The binder covers a surface formed by a long loop and two neighboring helices on its target, a DUF2511 domain-containing protein from Chryseobacterium. All structures and binding effects described here are computed, not measured.

Target sequence: MSCNSTEHKTLKFTKANYNGKWPFSVSQVEIYCSGYSQIYCKADNGKTYALNGSAKGASHNDPSISKVEEIWLDDPDWEGLKISYGDFITQGLILCENR

Starting 88-residue minibinder: SKIDKFEKKLEEFEKNEDFDLENAFRFWEKFIKFKKKSKSKKKLEKLKKKFVKLLSSQIKLYEKFRPFYGYSDDEEYVNKFKRILKNV

Predicted structure:
């Protein structure tokens, strides 16, 4: 059995404590960096999502990584747009530098 | 105002070094449609220039990492934005 390790530092965000519009249908995510600059989140539904282009490219054929569209909320103020989650990418990139 | 609403949404993109290109493209479509109908030339040109600068940075970031991936869902939107940027 292969070991799937996420021993890297993570940043935890919760809907309850988030300062701004919460972008996901889940209540908690843990952000981590993998590789050079791949940003992922592990949600409280037990799934892991690729957040940025580098993570989406690297995980394209990995069935253990889900598409963020599954949990990504529509912006109630903008028909046809989603709530930005770029803050999580920015915070995740800091983790890449400090690991 | 509606211009203020666009400005606030653009600020969401501006706060982040990396943002979702599909979401950005949908915003661009709404912005350009609004700009076509508006007489607020000075402020909307300023917002357009800010967004174009942000898009240019994102395209450069995408191209930097493209050789390390076999596929990307963002390729469609990168190509759309490259075409747009040729005309600015």
């Amino acid at each position: 059995m292969s070991c799937n390790s996420t021993e890297h530092k993570t940043l935890k965000f919760t809907k309850a404590n988030y300062n701004g519009k919460w972008p996901f249908s889940v209540s908690q995510v843990e952000i981590y960096c993998s590789g050079y600059s791949q940003i992922y989140c592990k949600a409280d539904n037990g799934k892991t999502y690729a957040l940025n282009g580098s993570a989406k490219g690297a995980s394209h054929n990995d069935p253990s990584i889900s598409k963020v569209e599954e949990i990504w909320l529509d912006d109630p103020d903008w028909e046809g747009l989603k709530i930005s989650y770029g803050d999580f990418i920015t915070q995740g990139l800091i983790l890449c530098e400090n690991r | 105002s509606k211009i203020d609403k666009f400005e606030k949404k653009l600020e969401e993109f501006e706060k982040n070094e990396d943002f979702d290109l599909e979401n950005a493209f949908r915003f661009w479509e709404k912005f350009i449609k609004f700009k076509k109908k508006s007489k607020s030339k000075k402020k909307l040109e300023k917002l357009k220039k800010k967004f174009v600068k942000l898009l240019s940075s994102q395209i450069k970031l995408y191209e930097k990492f493209r050789p390390f991936y076999g596929y990307s869902d963002d390729e469609e939107y990168v190509n759309k934005f490259k075409r747009i940027l040729k005309n600015v």

At the outset, the binder's first two helices lie against the target loop around W78, L81 and K82, while the loop joining them reaches target K56, W72 and I89. Each trial modifies the working design, the best so far, and is compared with it.

Trial 1 makes the change K64R, which is predicted to be harmless but brings no gain. Neither side chain holds a steady target contact from this site in helix 3, and the positive charge is preserved. The starting sequence remains the working design.

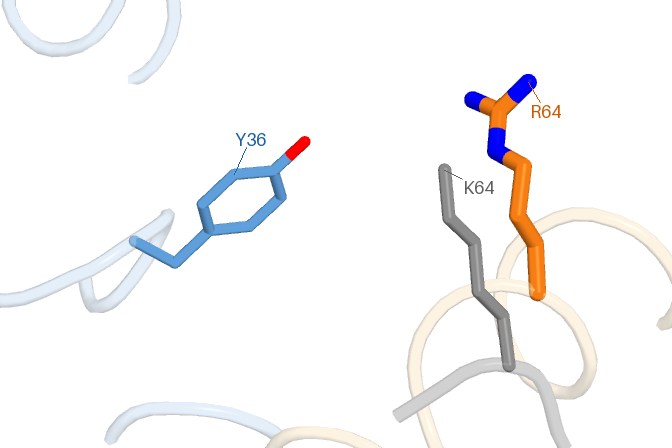
K64R near target Y36, with the old side chain in gray, the new one in orange and target residues in blue. In every panel, a dashed line is a polar contact in that particular model; the discussion ignores those that don't recur across predictions.

In trial 2, N23E/R26E/F65K is predicted to be very harmful. In the working design, N23 and R26 of helix 2 hydrogen-bond to the backbone of target K82 and G80, respectively, and F65 grazes target Y36 and S37. The variant cannot be placed reliably. Glutamate would be a poor partner for a backbone carbonyl, but no single change can be blamed.

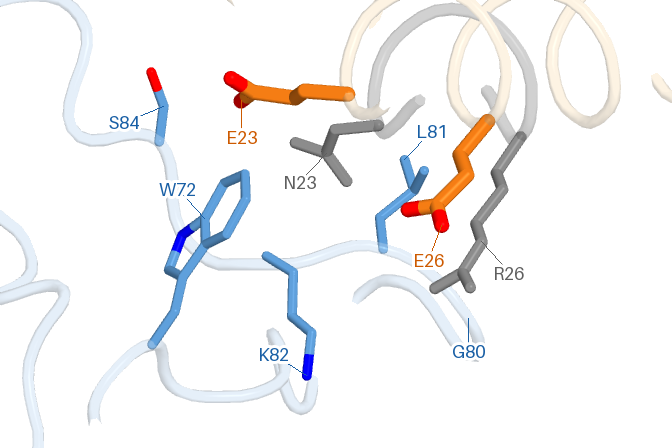
N23E and R26E beside target W72, G80, L81 and K82.

D18S/K50R, in trial 3, is predicted to be helpful and is carried forward. Binder loop residue 18 gives up a hydrogen bond to target N52, stays against I89, and now meets T90 with packing and a backbone hydrogen bond. Binder E12 gains a bond to the backbone of target S84, while R26 loses its bond to target G80. A small neutral serine may settle more easily against this helix, though K50R, away from the interface, could contribute.

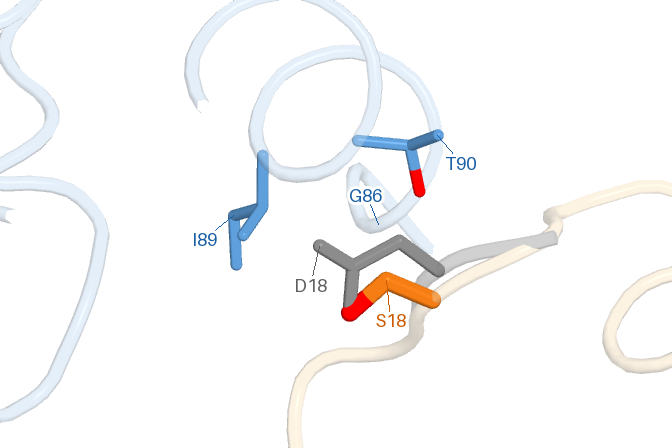
D18S near target G86, I89 and T90, with the old binder laid onto the new pose.

Trial 4 combines N23E/E63K/F65I, which is predicted to be helpful and becomes the working design. Binder E23 keeps the asparagine's contacts with target W72 and K82, I65 retains only packing against target S37, and residue 63 stays out of contact. Binder D20 gains a salt bridge to target K56, a possible source of the benefit. Since E23 is tolerated here, trial 2 more likely suffers from R26E, F65K or the combination.

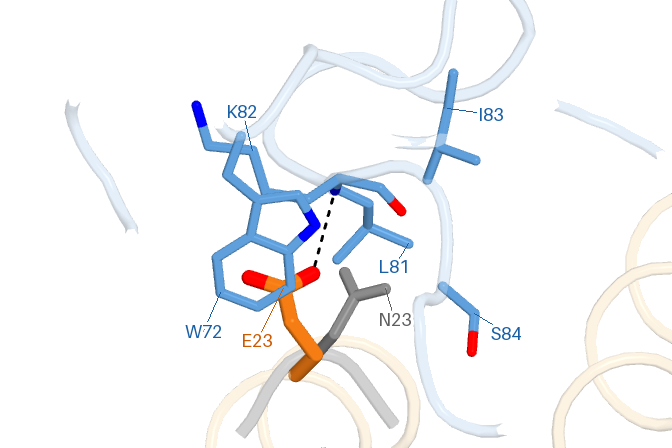
N23E beside target W72, L81 and K82.

The single change of trial 5, F68D, is predicted to be helpful and is kept. Both side chains lie against target Y36 from the loop after helix 3, and binder E23 adds contact with target L81. This site may suit a short polar group better than a bulky ring, although the contacts offer little explanation.

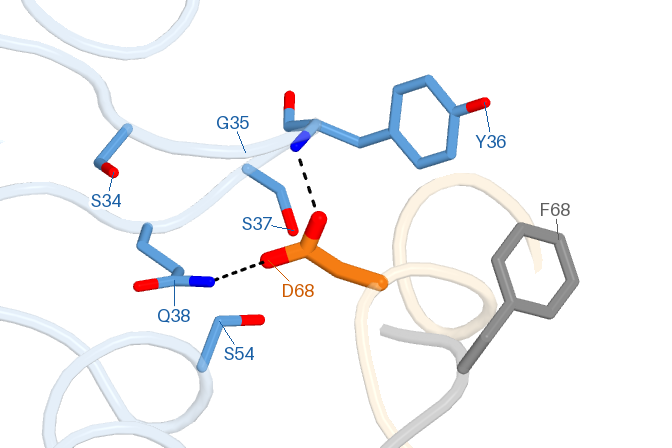
F68D near target Y36, S37 and Q38.

Trial 6 introduces N16G/L61Y/R83K, with a very harmful predicted effect. Binder N16 rests on target G86 and D87, which glycine only brushes. Y61 reaches target L93, residue 83 makes no steady contact, and binder D73 loses its hold on target G53 and K56. Glycine may loosen the loop, but its effect is not isolated.

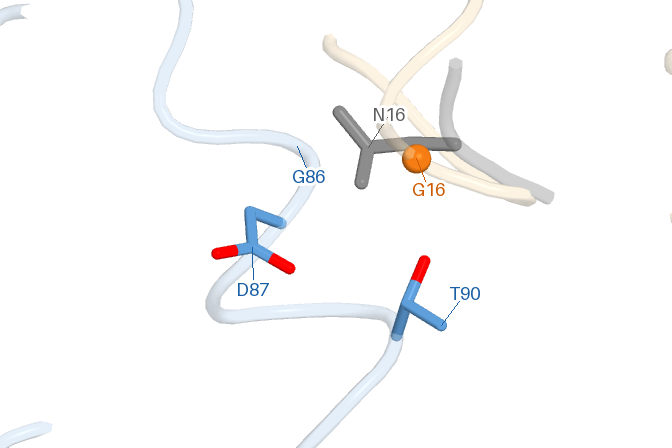
N16G opposite target G86, D87 and T90.

For trial 7, K8R/D68E/S72K is predicted to be highly harmful. Binder residue 8 is out of contact either way, whereas residue 68 leaves target Y36 and residue 72 loses its light touch on target G53 and S54. Binder D73 and D74 also disengage from G53, suggesting that longer side chains displace this loop.

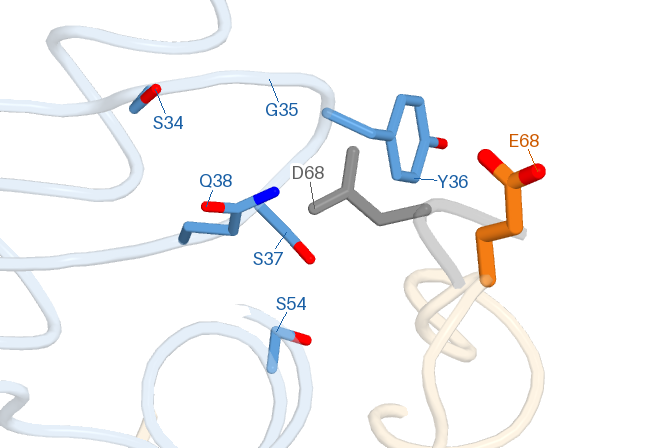
D68E near target Y36, S37 and S54.

Trial 8 pairs E11K/L61Y and is predicted to be harmful. Binder residue 11 has no lasting target contact in either form. Y61 reaches target L93, as leucine does not, but binder I65 stops packing against target S37 and binder S18 loses its backbone bond to target T90.

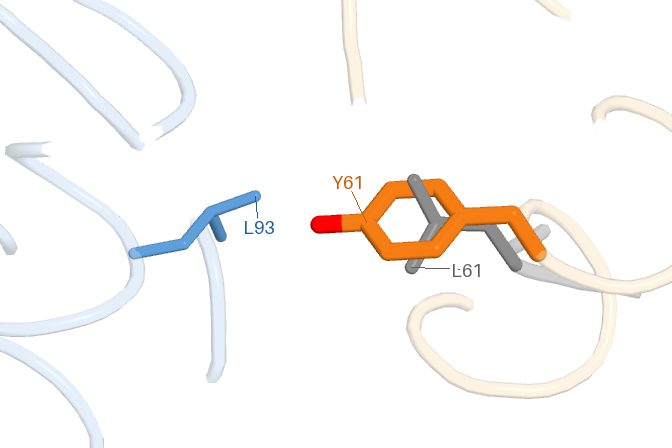
L61Y beside target L93.

In trial 9, D68N/Y69T/D74L is predicted to be severely harmful. Beforehand, binder D68 touches target Y36, Y69 has no steady partner, and D74 in helix 4 hydrogen-bonds to the backbone of target G53. A leucine side chain cannot make that bond, but without a dependable model of the complex the cause stays uncertain.

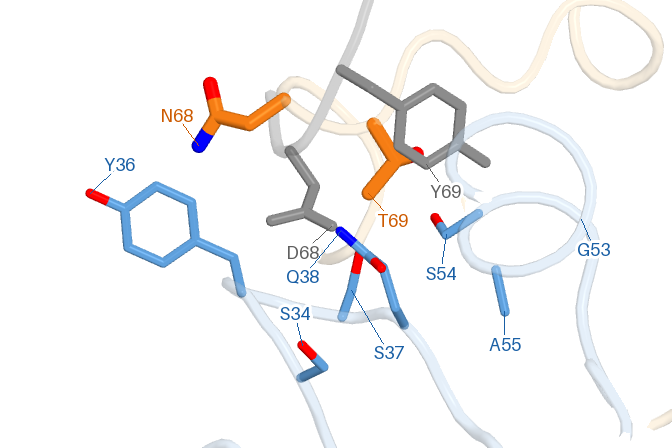
D68N and Y69T near target Y36, G53 and S54, with the variant laid onto the earlier design's pose.

Trial 10 tests L61Y alone, and the change is predicted to be very harmful. The tyrosine again meets target L93 while binder I65 loses packing against target S37, so the larger ring may prop helix 3 away from the surface. This change could account for the harm in trials 6 and 8, though the contacts do not explain why trial 8 is milder.

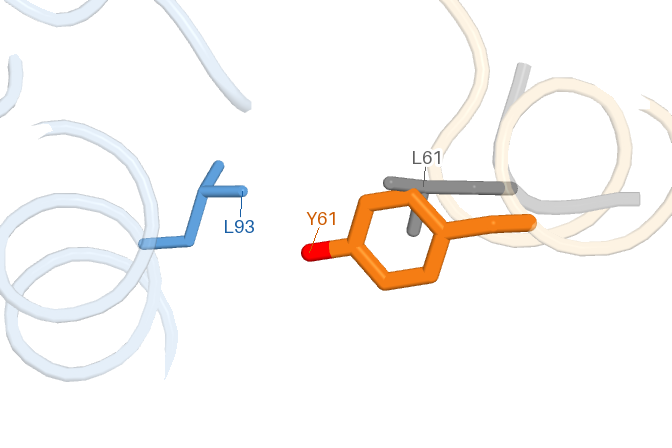
L61Y next to target L93.

D20T, the only change in trial 11, is predicted to be strongly harmful. Binder D20 forms a salt bridge with target K56 and lies against W72, whereas the variant finds no convincing placement. A neutral, β-branched threonine probably cannot replace the carboxylate in this loop.

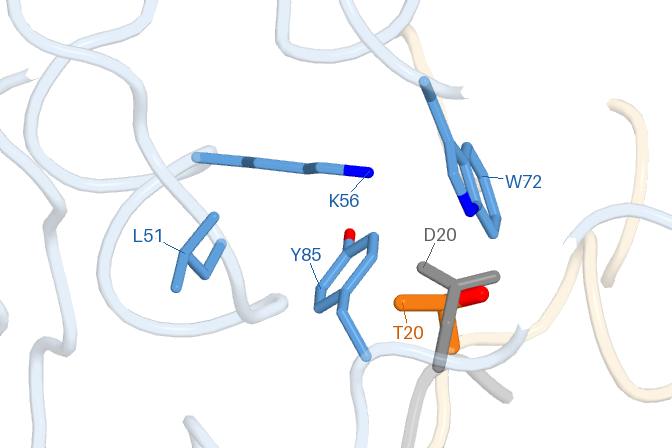
D20T among target L51, K56, W72 and Y85.

Trial 12 brings N16H/D68E/S72A, a set predicted to be very harmful. Binder H16 keeps target G86 but not D87, E68 and A72 make no steady contact, and binder S18 releases target I89 and T90. As in trial 7, E68 misses target Y36, hinting that side-chain length matters there, although both trials also alter S72.

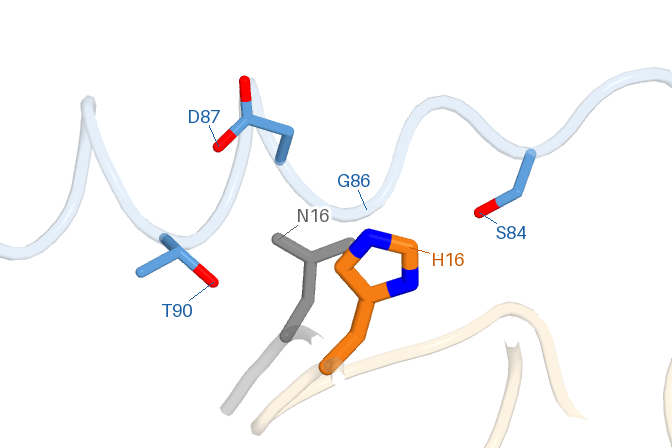
N16H near target S84, G86, D87 and T90.

In trial 13, the prediction for F19N/F27W is again very harmful. Binder F19 only skims the target, while F27 in helix 2 sits against target W78 and L81. No reliable complex emerges. Tryptophan may crowd that hydrophobic patch, or losing F19 may unsettle the binder's own packing.

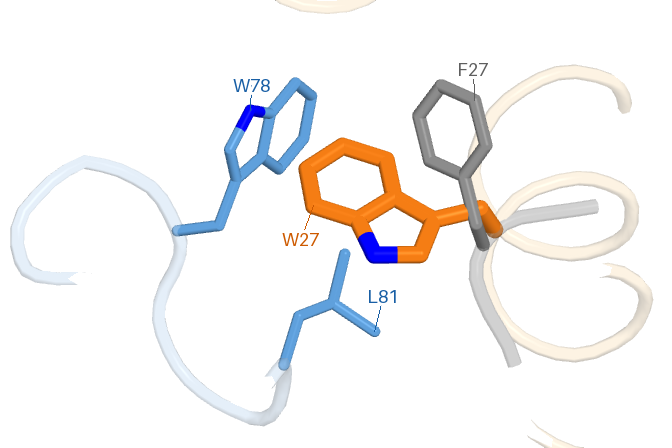
F27W beside target W78 and L81, with the variant laid onto the earlier design's pose.

Trial 14 applies D20E/E23Q/Y69K, which is predicted to be helpful and is adopted. Binder E20 stays on target W72 but trades the K56 salt bridge for hydrogen bonds to S84 and the backbone of Y85 and G86. Q23 preserves its predecessor's contacts, residue 69 remains unengaged, and binder K9 and R26 gain packing against target L81. The extra methylene plausibly brings the carboxylate to backbone amides at the start of a target helix, though the three changes are not separated.

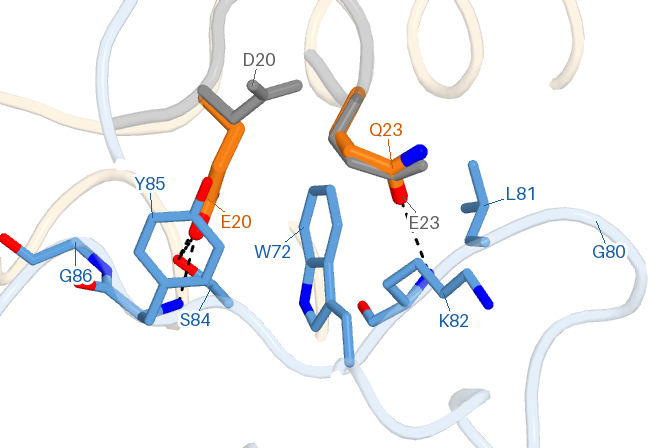
D20E and E23Q with target W72, K82, S84, Y85 and G86.

E20R/S72H/D73E, in trial 15, is predicted to be highly harmful. Binder R20 keeps only target W72, H72 loses the serine's bond to the backbone of target S54, and E73 leaves target G53 and K56. The whole binder shifts. Arginine seems ill suited to a site that accommodates a carboxylate, and the other two changes may add to the damage.

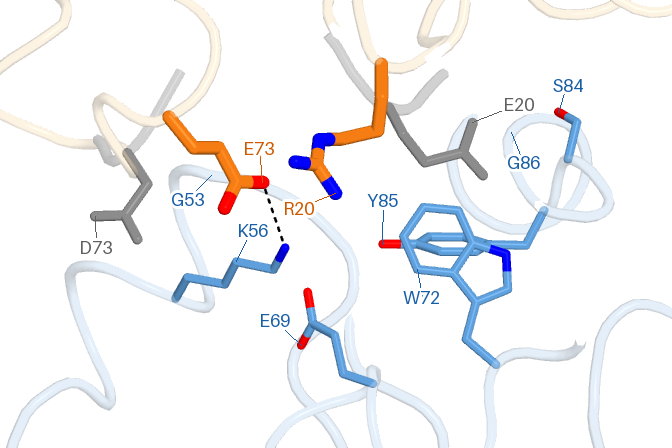
E20R and D73E near target G53, K56, W72 and S84.

Trial 16 makes K5P/F19M/F27Y, with a harmful predicted result. Proline in helix 1 still touches target W78 but lacks the lysine's hydrogen bond to the backbone of target D77. Binder Y27 loses W78 and scarcely reaches target L81, and M19 has no steady contact. A looser grip on the target loop is a likely cause, despite new contacts from binder F13 and N16.

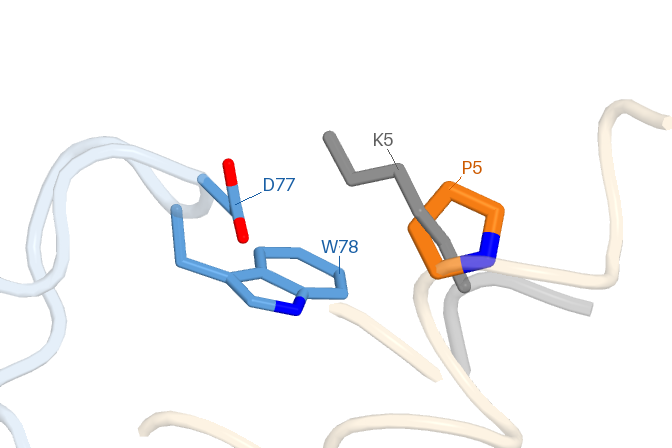
K5P beside target D77 and W78.

In trial 17, E17S/Q23F/D74K is predicted to be severely harmful. In the working design, E17 bonds through its backbone to target T90, Q23 bonds to the backbone of target K82, and D74 touches target G53. The variant has no trustworthy placement, so the loss of a polar group at 23 and the charge reversal at 74 are only candidate explanations.

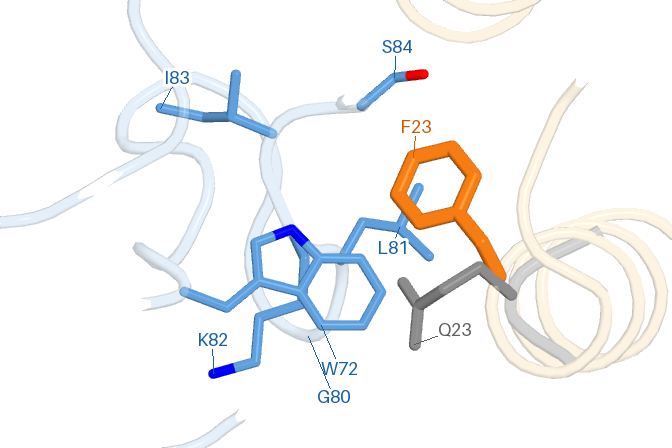
Q23F among target W72, L81 and K82.

Trial 18 joins E12K/S18L/I65R and is predicted to be very harmful. All three positions disengage: 12 from target S84, 18 from target I89 and T90, and 65 from target S37 and L93. Binder E12 sits near the like charge of target D75, yet lysine forms no salt bridge there. Any relief of repulsion is apparently outweighed by the lost contacts.

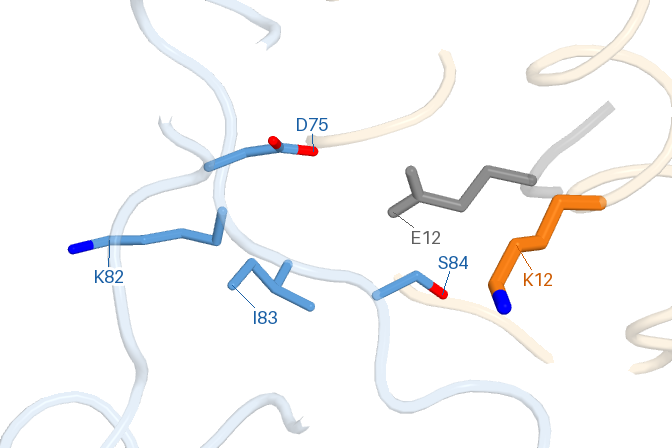
E12K near target D75, K82 and S84.

For trial 19, E20T/Q23E/D73K is predicted to be strongly harmful. The changes replace binder residues that bond to target S84 through G86, K82 and G53, respectively, and the complex can no longer be modelled with confidence. E23 is tolerated in trial 4, whereas T20 is damaging alone in trial 11, making threonine the leading suspect, with D73K possibly contributing.

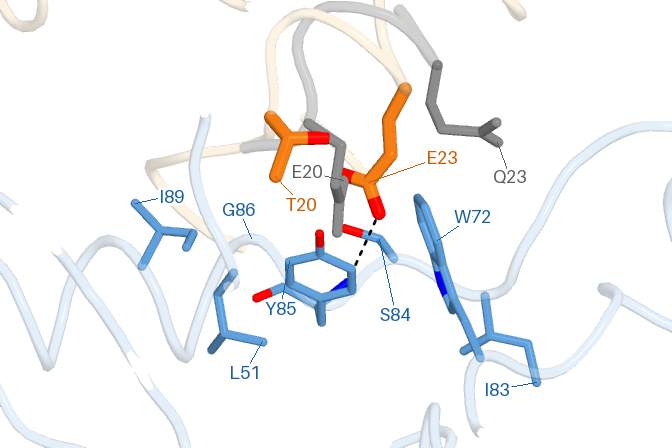
E20T and Q23E near target W72, S84, Y85 and G86.

The best design overall is that of trial 14, carrying D18S/D20E/N23Q/K50R/E63K/F65I/F68D/Y69K relative to the start. It is predicted to be far better than the starting design, and its interface is modelled with confidence.

Final sequence: SKIDKFEKKLEEFEKNESFELEQAFRFWEKFIKFKKKSKSKKKLEKLKKRFVKLLSSQIKLYKKIRPDKGYSDDEEYVNKFKRILKNV

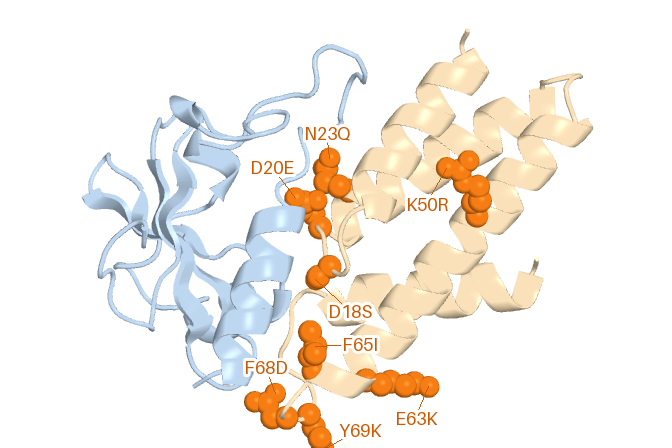
The whole final complex, with the target in pale blue, the binder in pale orange and side chains that differ from the start as orange spheres.

The predictions favor a binder that surrounds target W78 and L81 with phenylalanines at 6 and 27 and long basic side chains at 5, 9, 26 and 30, with the lysines also bonding to the target backbone and K9 pairing with target D75. Binder position 20 favors a carboxylate, with glutamate reaching target S84 through G86 in the best design. Position 23 suits a polar side chain beside target K82, while binder E12, N16 and a small serine at 18 follow the target from S84 to T90. At the other edge, the models favor leucine at 61, isoleucine at 65, aspartate at 68 against target Y36, and the short polar side chains of binder S72, D73 and D74 around target G53.

The clearest things to avoid, each predicted to be very harmful alone, are threonine at 20 and tyrosine at 61, even though the tyrosine adds a contact. With less certainty, because the changes come in groups, the predictions also disfavor larger rings at 27, bulky residues at 18 and 72, glutamate at 68, basic residues at 65, and charge reversals at 12, 20, 26, 73 and 74.